Mutating a nanobody against an archaeal protein

The target was a putative ATP-dependent zinc protease domain-containing protein from Candidatus Woesearchaeota.

Target sequence, possibly a single domain: MQIFNNFPTLYDKKRADIMKHTVIGLVENVKICRRTYKARIDTGAKRCSIDKTIARKLGLGPIIKTAKVKSVHGESERPVVKTTVTIKNRTFNATFNLADRKEMSYPVLIGRNVLKHGFLIDTMKQ

Starting nanobody, numbered sequentially along the chain: QVQLQESGGGLVQPGGSLRLSCAASGTIFEYGFIGWYRQAPGKERELVASINIDYGKFYAESVEGRFTISRDNVKNTLYLQMNSLKPEDTAMYYCRDLDKFSWGQGTQVTVSS

Modelled complex:
Amino acid sequence: MQIFNNFPTLYDKKRADIMKHTVIGLVENVKICRRTYKARIDTGAKRCSIDKTIARKLGLGPIIKTAKVKSVHGESERPVVKTTVTIKNRTFNATFNLADRKEMSYPVLIGRNVLKHGFLIDTMKQ
Amino acid sequence: QVQLQESGGGLVQPGGSLRLSCAASGTIFEYGFIGWYRQAPGKERELVASINIDYGKFYAESVEGRFTISRDNVKNTLYLQMNSLKPEDTAMYYCRDLDKFSWGQGTQVTVSS
Repeated sequence: MQIFNNFPTLYDKKRADIMKHTVIGLVENVKICRRTYKARIDTGAKRCSIDKTIARKLGLGPIIKTAKVKSVHGESERPVVKTTVTIKNRTFNATFNLADRKEMSYPVLIGRNVLKHGFLIDTMKQ
Repeated sequence: QVQLQESGGGLVQPGGSLRLSCAASGTIFEYGFIGWYRQAPGKERELVASINIDYGKFYAESVEGRFTISRDNVKNTLYLQMNSLKPEDTAMYYCRDLDKFSWGQGTQVTVSS
């Protein structure tokens, strides 16, 4: 006679959920249009961002909206495009705002619109 | 510096048609960040239509099925064919490469009976 466990504990369920997640660091390599870029992983950002010069070189577009980005110094409008991005062998069709990132540490930023899909961030990984 | 010059606006009755043109003095249409925007009095500018280098197109819901964006890369010209015009389409229309935040004069479209 086989015995079925029909009532997994909350602990068992949380372990299973954690095991479905992909662990990433604060910086990851991502692939966009078959090119690899270093990306900052940023839970504080609603939407991914990519350097506008790189986006032009890759031929991204069309623009599907503009989005306002608010800061302590005012508002700016950024064009938004949709493209595929691969991170840790998982691929997403996600929106990216286009920004001048030449003075930033990394040309790509991964925001919550991608991170919400089963990622755990290990801040000890770089 | 690249300049974009809009033309083709005017006064039309509801249901009418207009074709807007955007001529570039030095814009290279190899980039995918060009489109048509409009601004009605008292409203913010909004994206109307855009087109990328691979001829992928986007339209705002309010104009889908009535407006058609196109480009001629040899003439460096972007077009907006506007059919079945409504009073709500009344606005100043601009073409823009989105790296440039300076808006030109635009072309006025007025739809009234």

All structures and binding effects described here were predicted by computation, and none was measured.

The first round put lysine in place of Tyr31, in the binder's CDR1, and the design ranked about the same as the starting baseline. Tyrosine had rested against the target's Arg56, whereas lysine made a backbone hydrogen bond to it, and the binder's Leu98 picked up contact with target Lys52. The exchange seemed roughly even, and Tyr31 stayed.

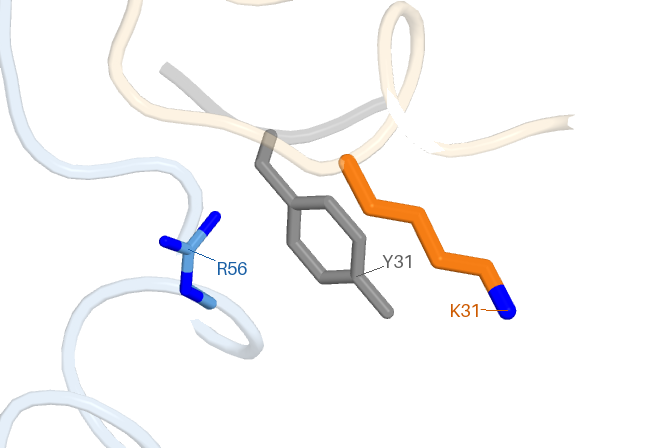
Lysine in place of Tyr31 beside target Arg56, with the old side chain gray, the new one orange and target residues blue. Here and below, any dashes link polar atoms that lie close in one sampled model; the text goes by what most predictions agree on, which may be fewer bonds.

Next door in CDR1 came alanine in place of Gly32, with no real predicted change. Glycine had only grazed the target's Leu60, and alanine grazed both Leu60 and Arg56. There was apparently room for a methyl group but little for it to do, so the baseline stood.

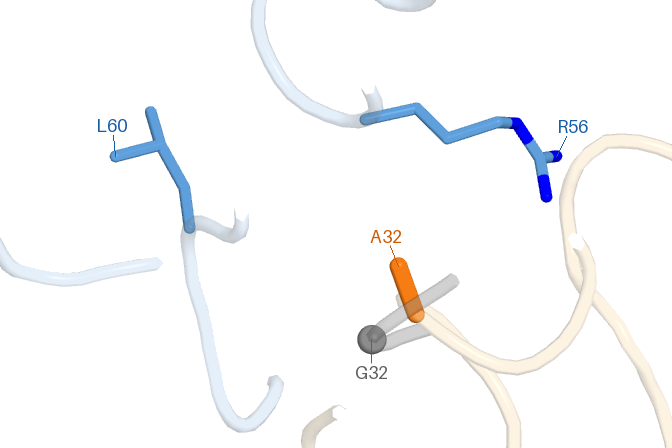
Alanine in place of Gly32, with target Arg56 and Leu60.

Glutamate in place of the same Gly32 ranked worse. Where glycine had brushed target Leu60, no new contacts could be read, because the binder could not be placed reliably. Since alanine had been tolerated, the likely trouble was glutamate's greater length or its charge. Glycine was kept.

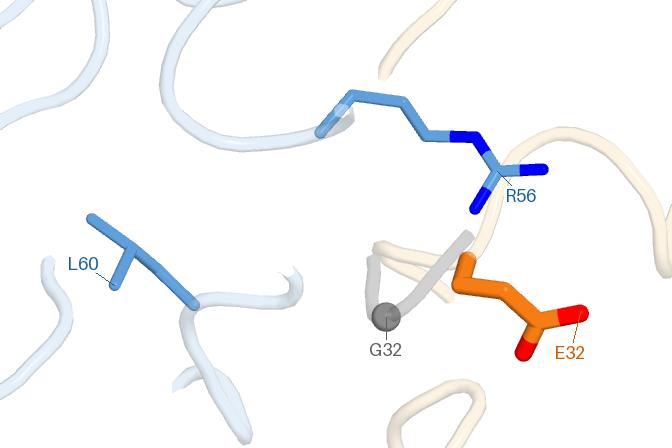
Glutamate in place of Gly32, with target Arg56 and Leu60.

The following round tried valine in place of Ile51, in CDR2, and gave a large predicted loss. Isoleucine had scarcely reached the target's Pro62, and the variant had no dependable binding geometry, so the contacts did not explain the result. Perhaps the extra carbon of isoleucine helped support the loop from within. The mutation was dropped.

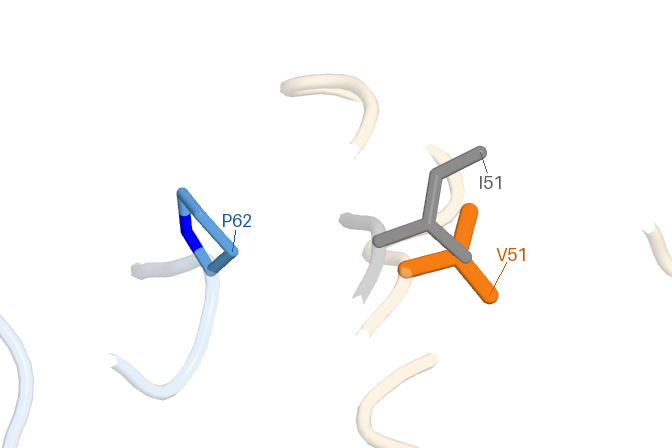
Valine in place of Ile51, with target Pro62.

With arginine in place of Ser50, also in CDR2, the design was expected to be a much weaker binder. Serine had nestled against the target's Ile63 and hydrogen bonded to its backbone, while arginine left the arrangement of the complex uncertain. A side chain as short as serine can make that bond only at close range, which probably left no space for arginine. Serine stayed.

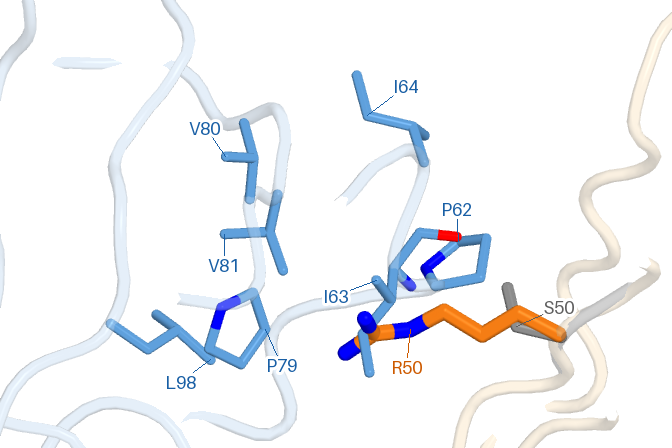
Arginine in place of Ser50, overlaid on the baseline pose, with target residues including Pro62, Ile63 and Ile64.

Further along CDR2, threonine in place of Lys57 came out about level by the score. Both side chains made only glancing contact with the target's Pro62, suggesting that neither lysine's reach nor its charge mattered much here. The baseline was still the starting design.

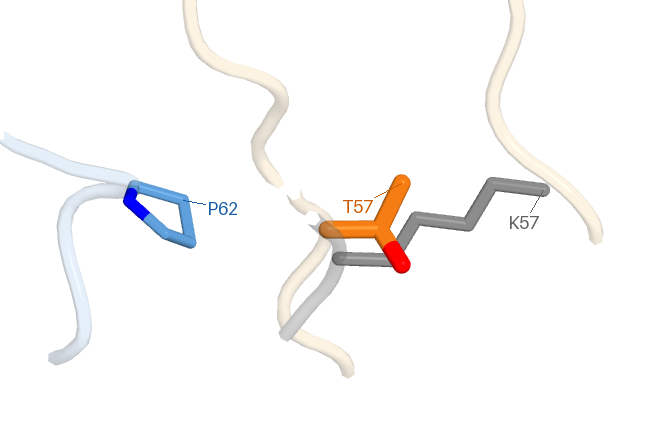
Threonine in place of Lys57, with target Pro62.

In CDR3, phenylalanine in place of the binder's Leu98 ranked better. Leucine had lain against the target's Ile63 and Pro79, and phenylalanine kept both while also reaching Thr66. A broad, flat ring can cover more surface than leucine, and it plausibly suited the nonpolar faces of these strand residues. This design became the baseline.

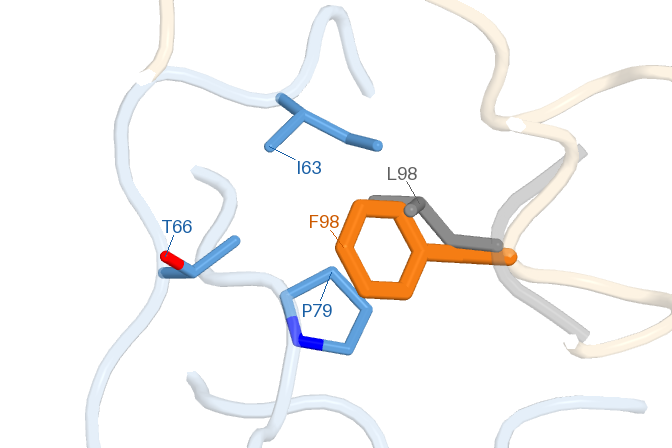
Phenylalanine in place of binder Leu98, with target Ile63, Thr66 and Pro79.

Arginine in place of the new Phe98 was far inferior by the score. The ring had covered the target's Ile63, Thr66 and Pro79, but with arginine no trustworthy complex emerged. Burying a charge against so nonpolar a patch would be costly, which may have been the reason. Phe98 was retained.

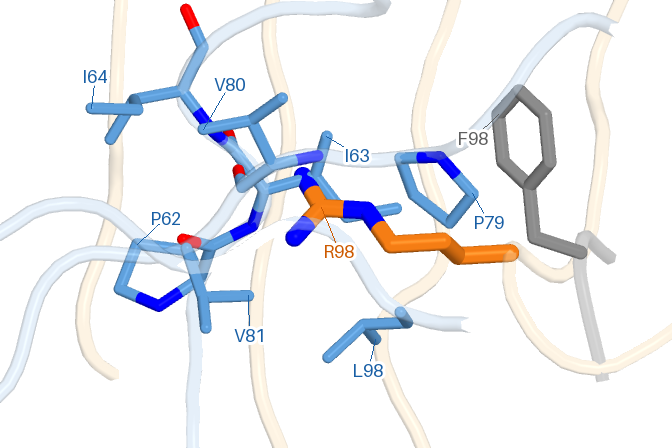
Arginine in place of Phe98, overlaid on the baseline pose, with target residues including Ile63 and Pro79.

Back in CDR1, valine in place of Phe33 brought a large predicted loss. Phenylalanine had sat among Ala55 and Arg56 of a target helix, Ile63 of a loop, and the target's strand residues Val81 and Leu98. The valine variant could not be positioned with confidence. Valine is hydrophobic too, but was probably too short to span that surface, and Phe33 remained.

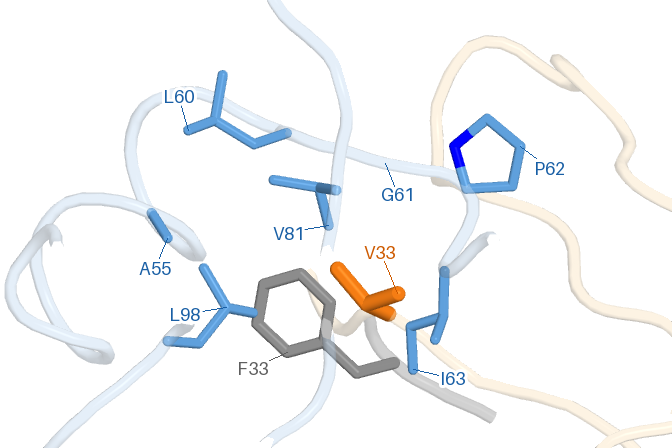
Valine in place of Phe33, with target residues including Ala55, Ile63, Val81 and Leu98.

The next round put isoleucine in place of Ser50 in CDR2, and it ranked far worse. Serine's snug contact with target Ile63 gave way to an unreliable pose. Isoleucine has no hydroxyl to offer the target's backbone and adds branched bulk, and either could have been responsible. Serine was again kept.

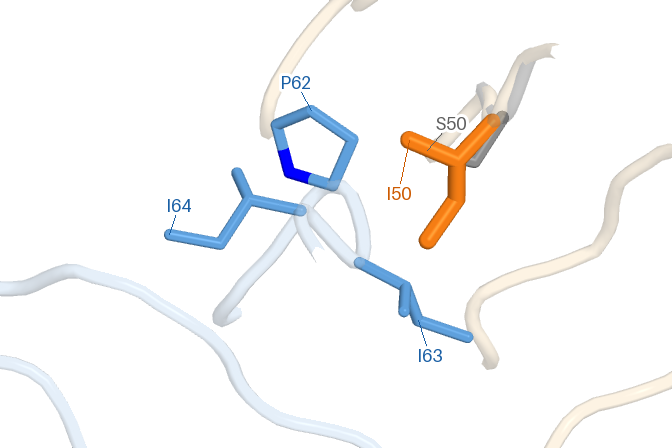
Isoleucine in place of Ser50, overlaid on the baseline pose, with target Pro62, Ile63 and Ile64.

Glycine in place of Phe58, in CDR2, was expected to make a much weaker binder. The ring had leaned on the target's Pro62 and Ile64, and without it the binder's placement was unresolved. Proline and isoleucine are good nonpolar partners for an aromatic ring, so lost packing was a likely cause, though glycine may also have loosened the backbone. The mutation was discarded.

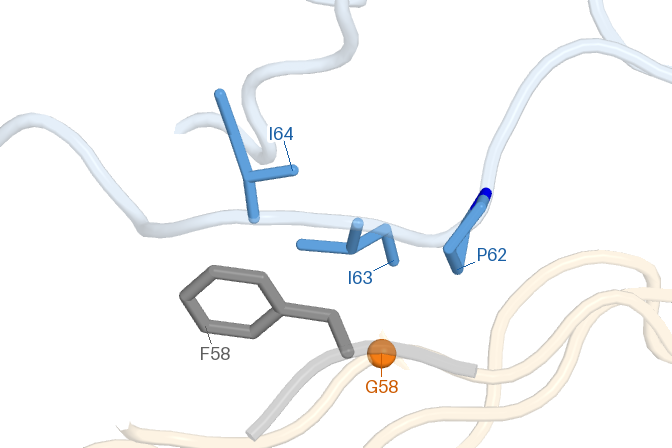
Glycine in place of Phe58, with target Pro62, Ile63 and Ile64.

Then came phenylalanine in place of Asp99, in CDR3, and the result was a predicted gain. Aspartate had lain against the target's Arg56 and formed a salt bridge with it. Phenylalanine gave that up and settled against the target's Lys52, Pro79 and Leu98. A salt bridge near solvent often contributes little, since water already satisfies both charges, so covering nonpolar surface may have been the better bargain. The baseline now carried both Phe98 and Phe99.

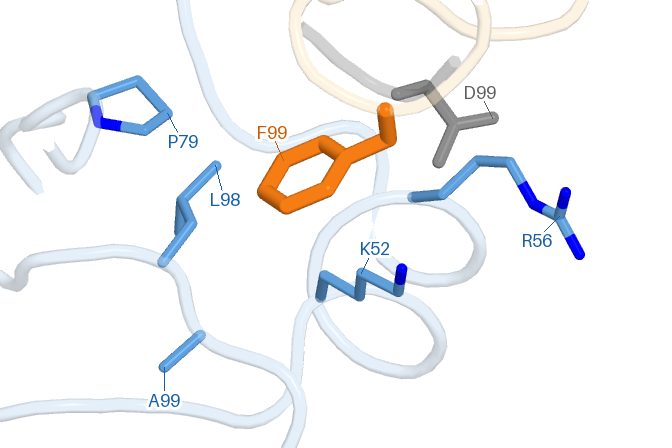
Phenylalanine in place of Asp99, with target Lys52, Arg56, Pro79, Leu98 and Ala99.

Asparagine in place of Phe98 proved inferior to that baseline by the score. By now this CDR3 ring lay against the target's Thr66, Glu77 and Pro79, whereas asparagine touched Ile63 and Pro79. Elsewhere, the binder's Tyr37 gained a hydrogen bond to target Thr66. The binder's Phe99 gained a backbone hydrogen bond to target Lys52 and contact with Thr53, but parted from target Leu98. The new polar bonds apparently did not repay the lost aromatic packing, and Phe98 stayed.

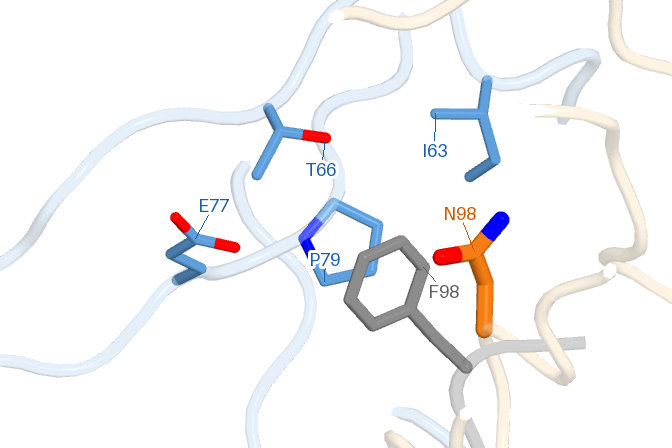
Asparagine in place of Phe98, with target Ile63, Thr66, Glu77 and Pro79.

Tyrosine in place of Ser50, in CDR2, ranked far worse and was set aside. No convincing pose remained to compare with serine's bond to the backbone of target Ile63. Tyrosine has a hydroxyl too, but carries it at the far end of a large ring. Charged, aliphatic and aromatic replacements had now fared alike, which pointed to size as their shared problem.

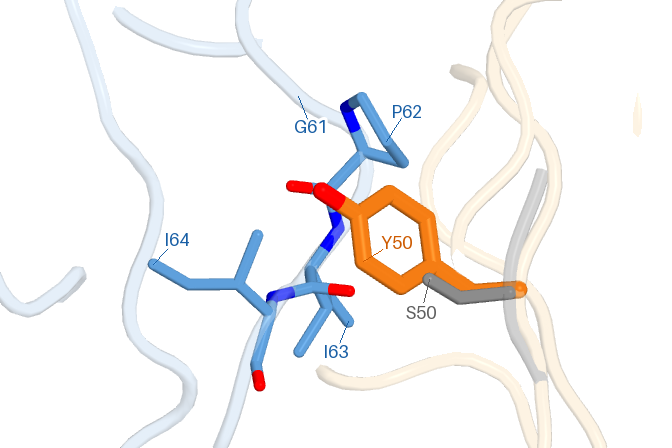
Tyrosine in place of Ser50, overlaid on the baseline pose, with target Gly61, Pro62, Ile63 and Ile64.

Another CDR2 round put glutamine in place of Gly56, and this design was superior by the score. Glycine had just skimmed the target's Pro62, and glutamine skimmed Gly61 as well. Such faint contacts did not explain the improvement, though replacing a flexible glycine might have steadied the loop. Gln56 joined Phe98 and Phe99 in the baseline.

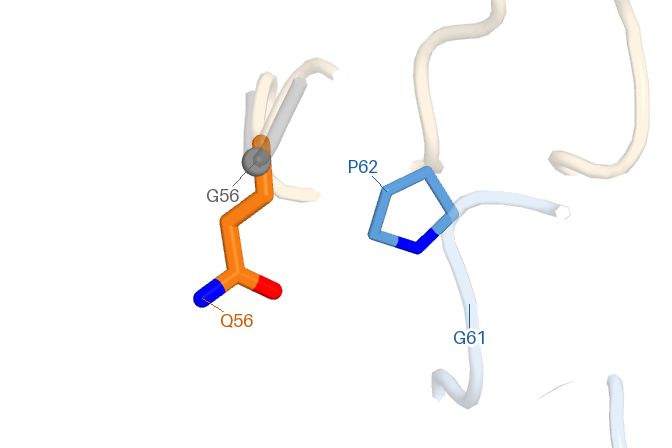
Glutamine in place of Gly56, with target Gly61 and Pro62.

For leucine in place of Phe33, in CDR1, the predicted loss was large. Phenylalanine had contacted the target's Ala55, Arg56, Ile63 and Leu98, and leucine held on to Ile63 alone. The effect spread: the binder's Tyr37 came away from target Thr66, and its Phe98 from Thr66 and Glu77. Together with valine, this suggested that hydrophobicity was not enough, and that the ring's size and shape helped seat the wider interface. Phe33 was kept.

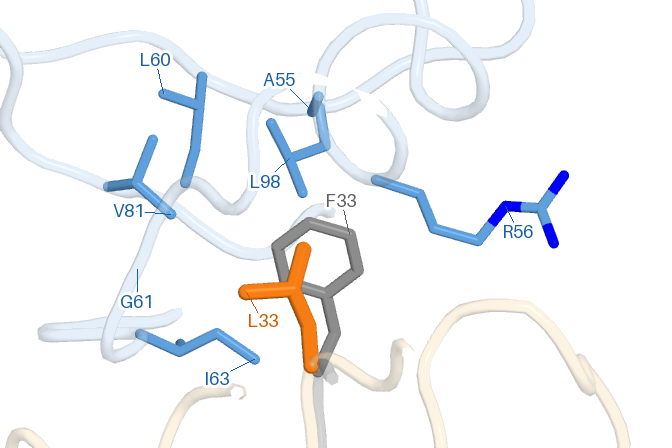
Leucine in place of Phe33, with target residues including Ala55, Arg56, Ile63 and Leu98.

Glycine in place of Ile28, earlier in CDR1, was expected to give a weaker binder. Neither residue touched the target consistently, although the binder's Phe98 shifted from target Glu77 to Ile63. The contacts offered no clear cause, but isoleucine may have helped hold CDR1 in shape. The baseline was unchanged.

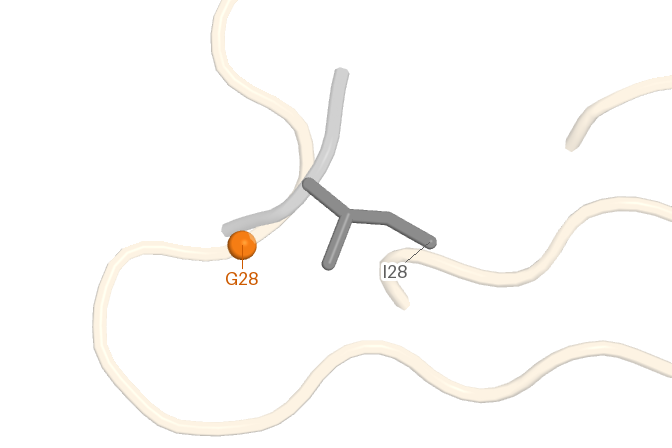
Glycine in place of Ile28, with no target residue near enough to be drawn.

Threonine in place of Lys57 was then tried again in CDR2, on the updated baseline, and ranked about the same. Either residue only brushed the target's Pro62. The binder's Tyr31 gained contact with target Lys52 without evident benefit, and lysine stayed.

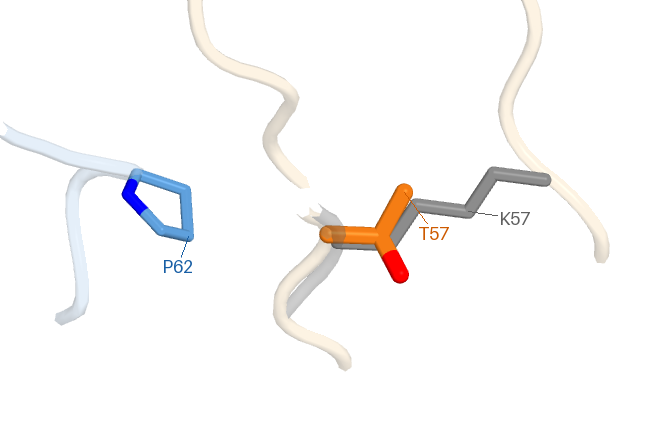
Threonine in place of Lys57 in the later baseline, with target Pro62.

The best design overall therefore had glutamine in place of Gly56, phenylalanine in place of Leu98 and phenylalanine in place of Asp99. It ranked far better than the start, and its interface was predicted with confidence.

Final nanobody: QVQLQESGGGLVQPGGSLRLSCAASGTIFEYGFIGWYRQAPGKERELVASINIDYQKFYAESVEGRFTISRDNVKNTLYLQMNSLKPEDTAMYYCRDFFKFSWGQGTQVTVSS

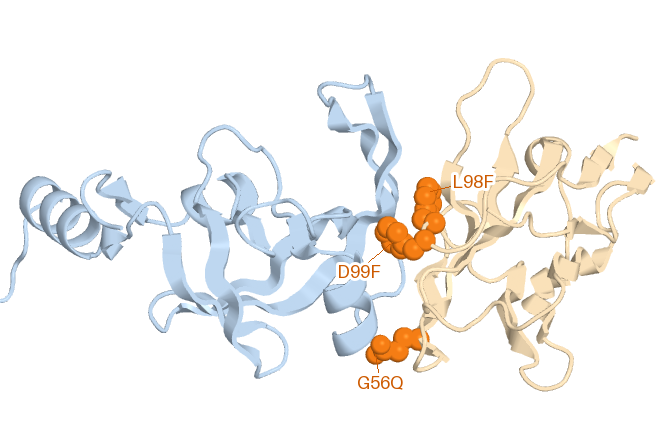
The whole final complex, with the target pale blue, the binder pale orange and the side chains that differ from the start as orange spheres.

So what did this target want from a binder? The predictions favored aromatic rings on the largely nonpolar surface around its Ile63 and Pro79. The binder's Phe33 spanned target Ala55, Arg56, Ile63 and Leu98, and its Phe58 covered target Pro62 and Ile64. In CDR3, Phe98 lay on target Thr66, Glu77 and Pro79, while Phe99 met target Lys52, Pro79 and Leu98 and was preferred to a salt-bridging aspartate.

They also favored a small polar side chain at binder position 50, where serine bonded to the backbone of target Ile63, and, for less clear reasons, glutamine over glycine at 56. The binder's Asn52 bonded to the backbone of target Gly61. From the framework, Tyr37 met target Thr66, Leu47 met Ile63 and Ile64, and Glu44 formed a salt bridge with Lys68. Neither Asn52 nor these framework residues were mutated, so their importance went untested.

Binder positions 31 and 57 tolerated the replacements tried. What the predictions disfavored was bulk at 50, glutamate at 32, smaller aliphatic side chains at 33, removal of the ring at 58, and polar or charged residues at 98. They also argued against trimming Ile28 or Ile51, even though those residues made little or no contact with the target.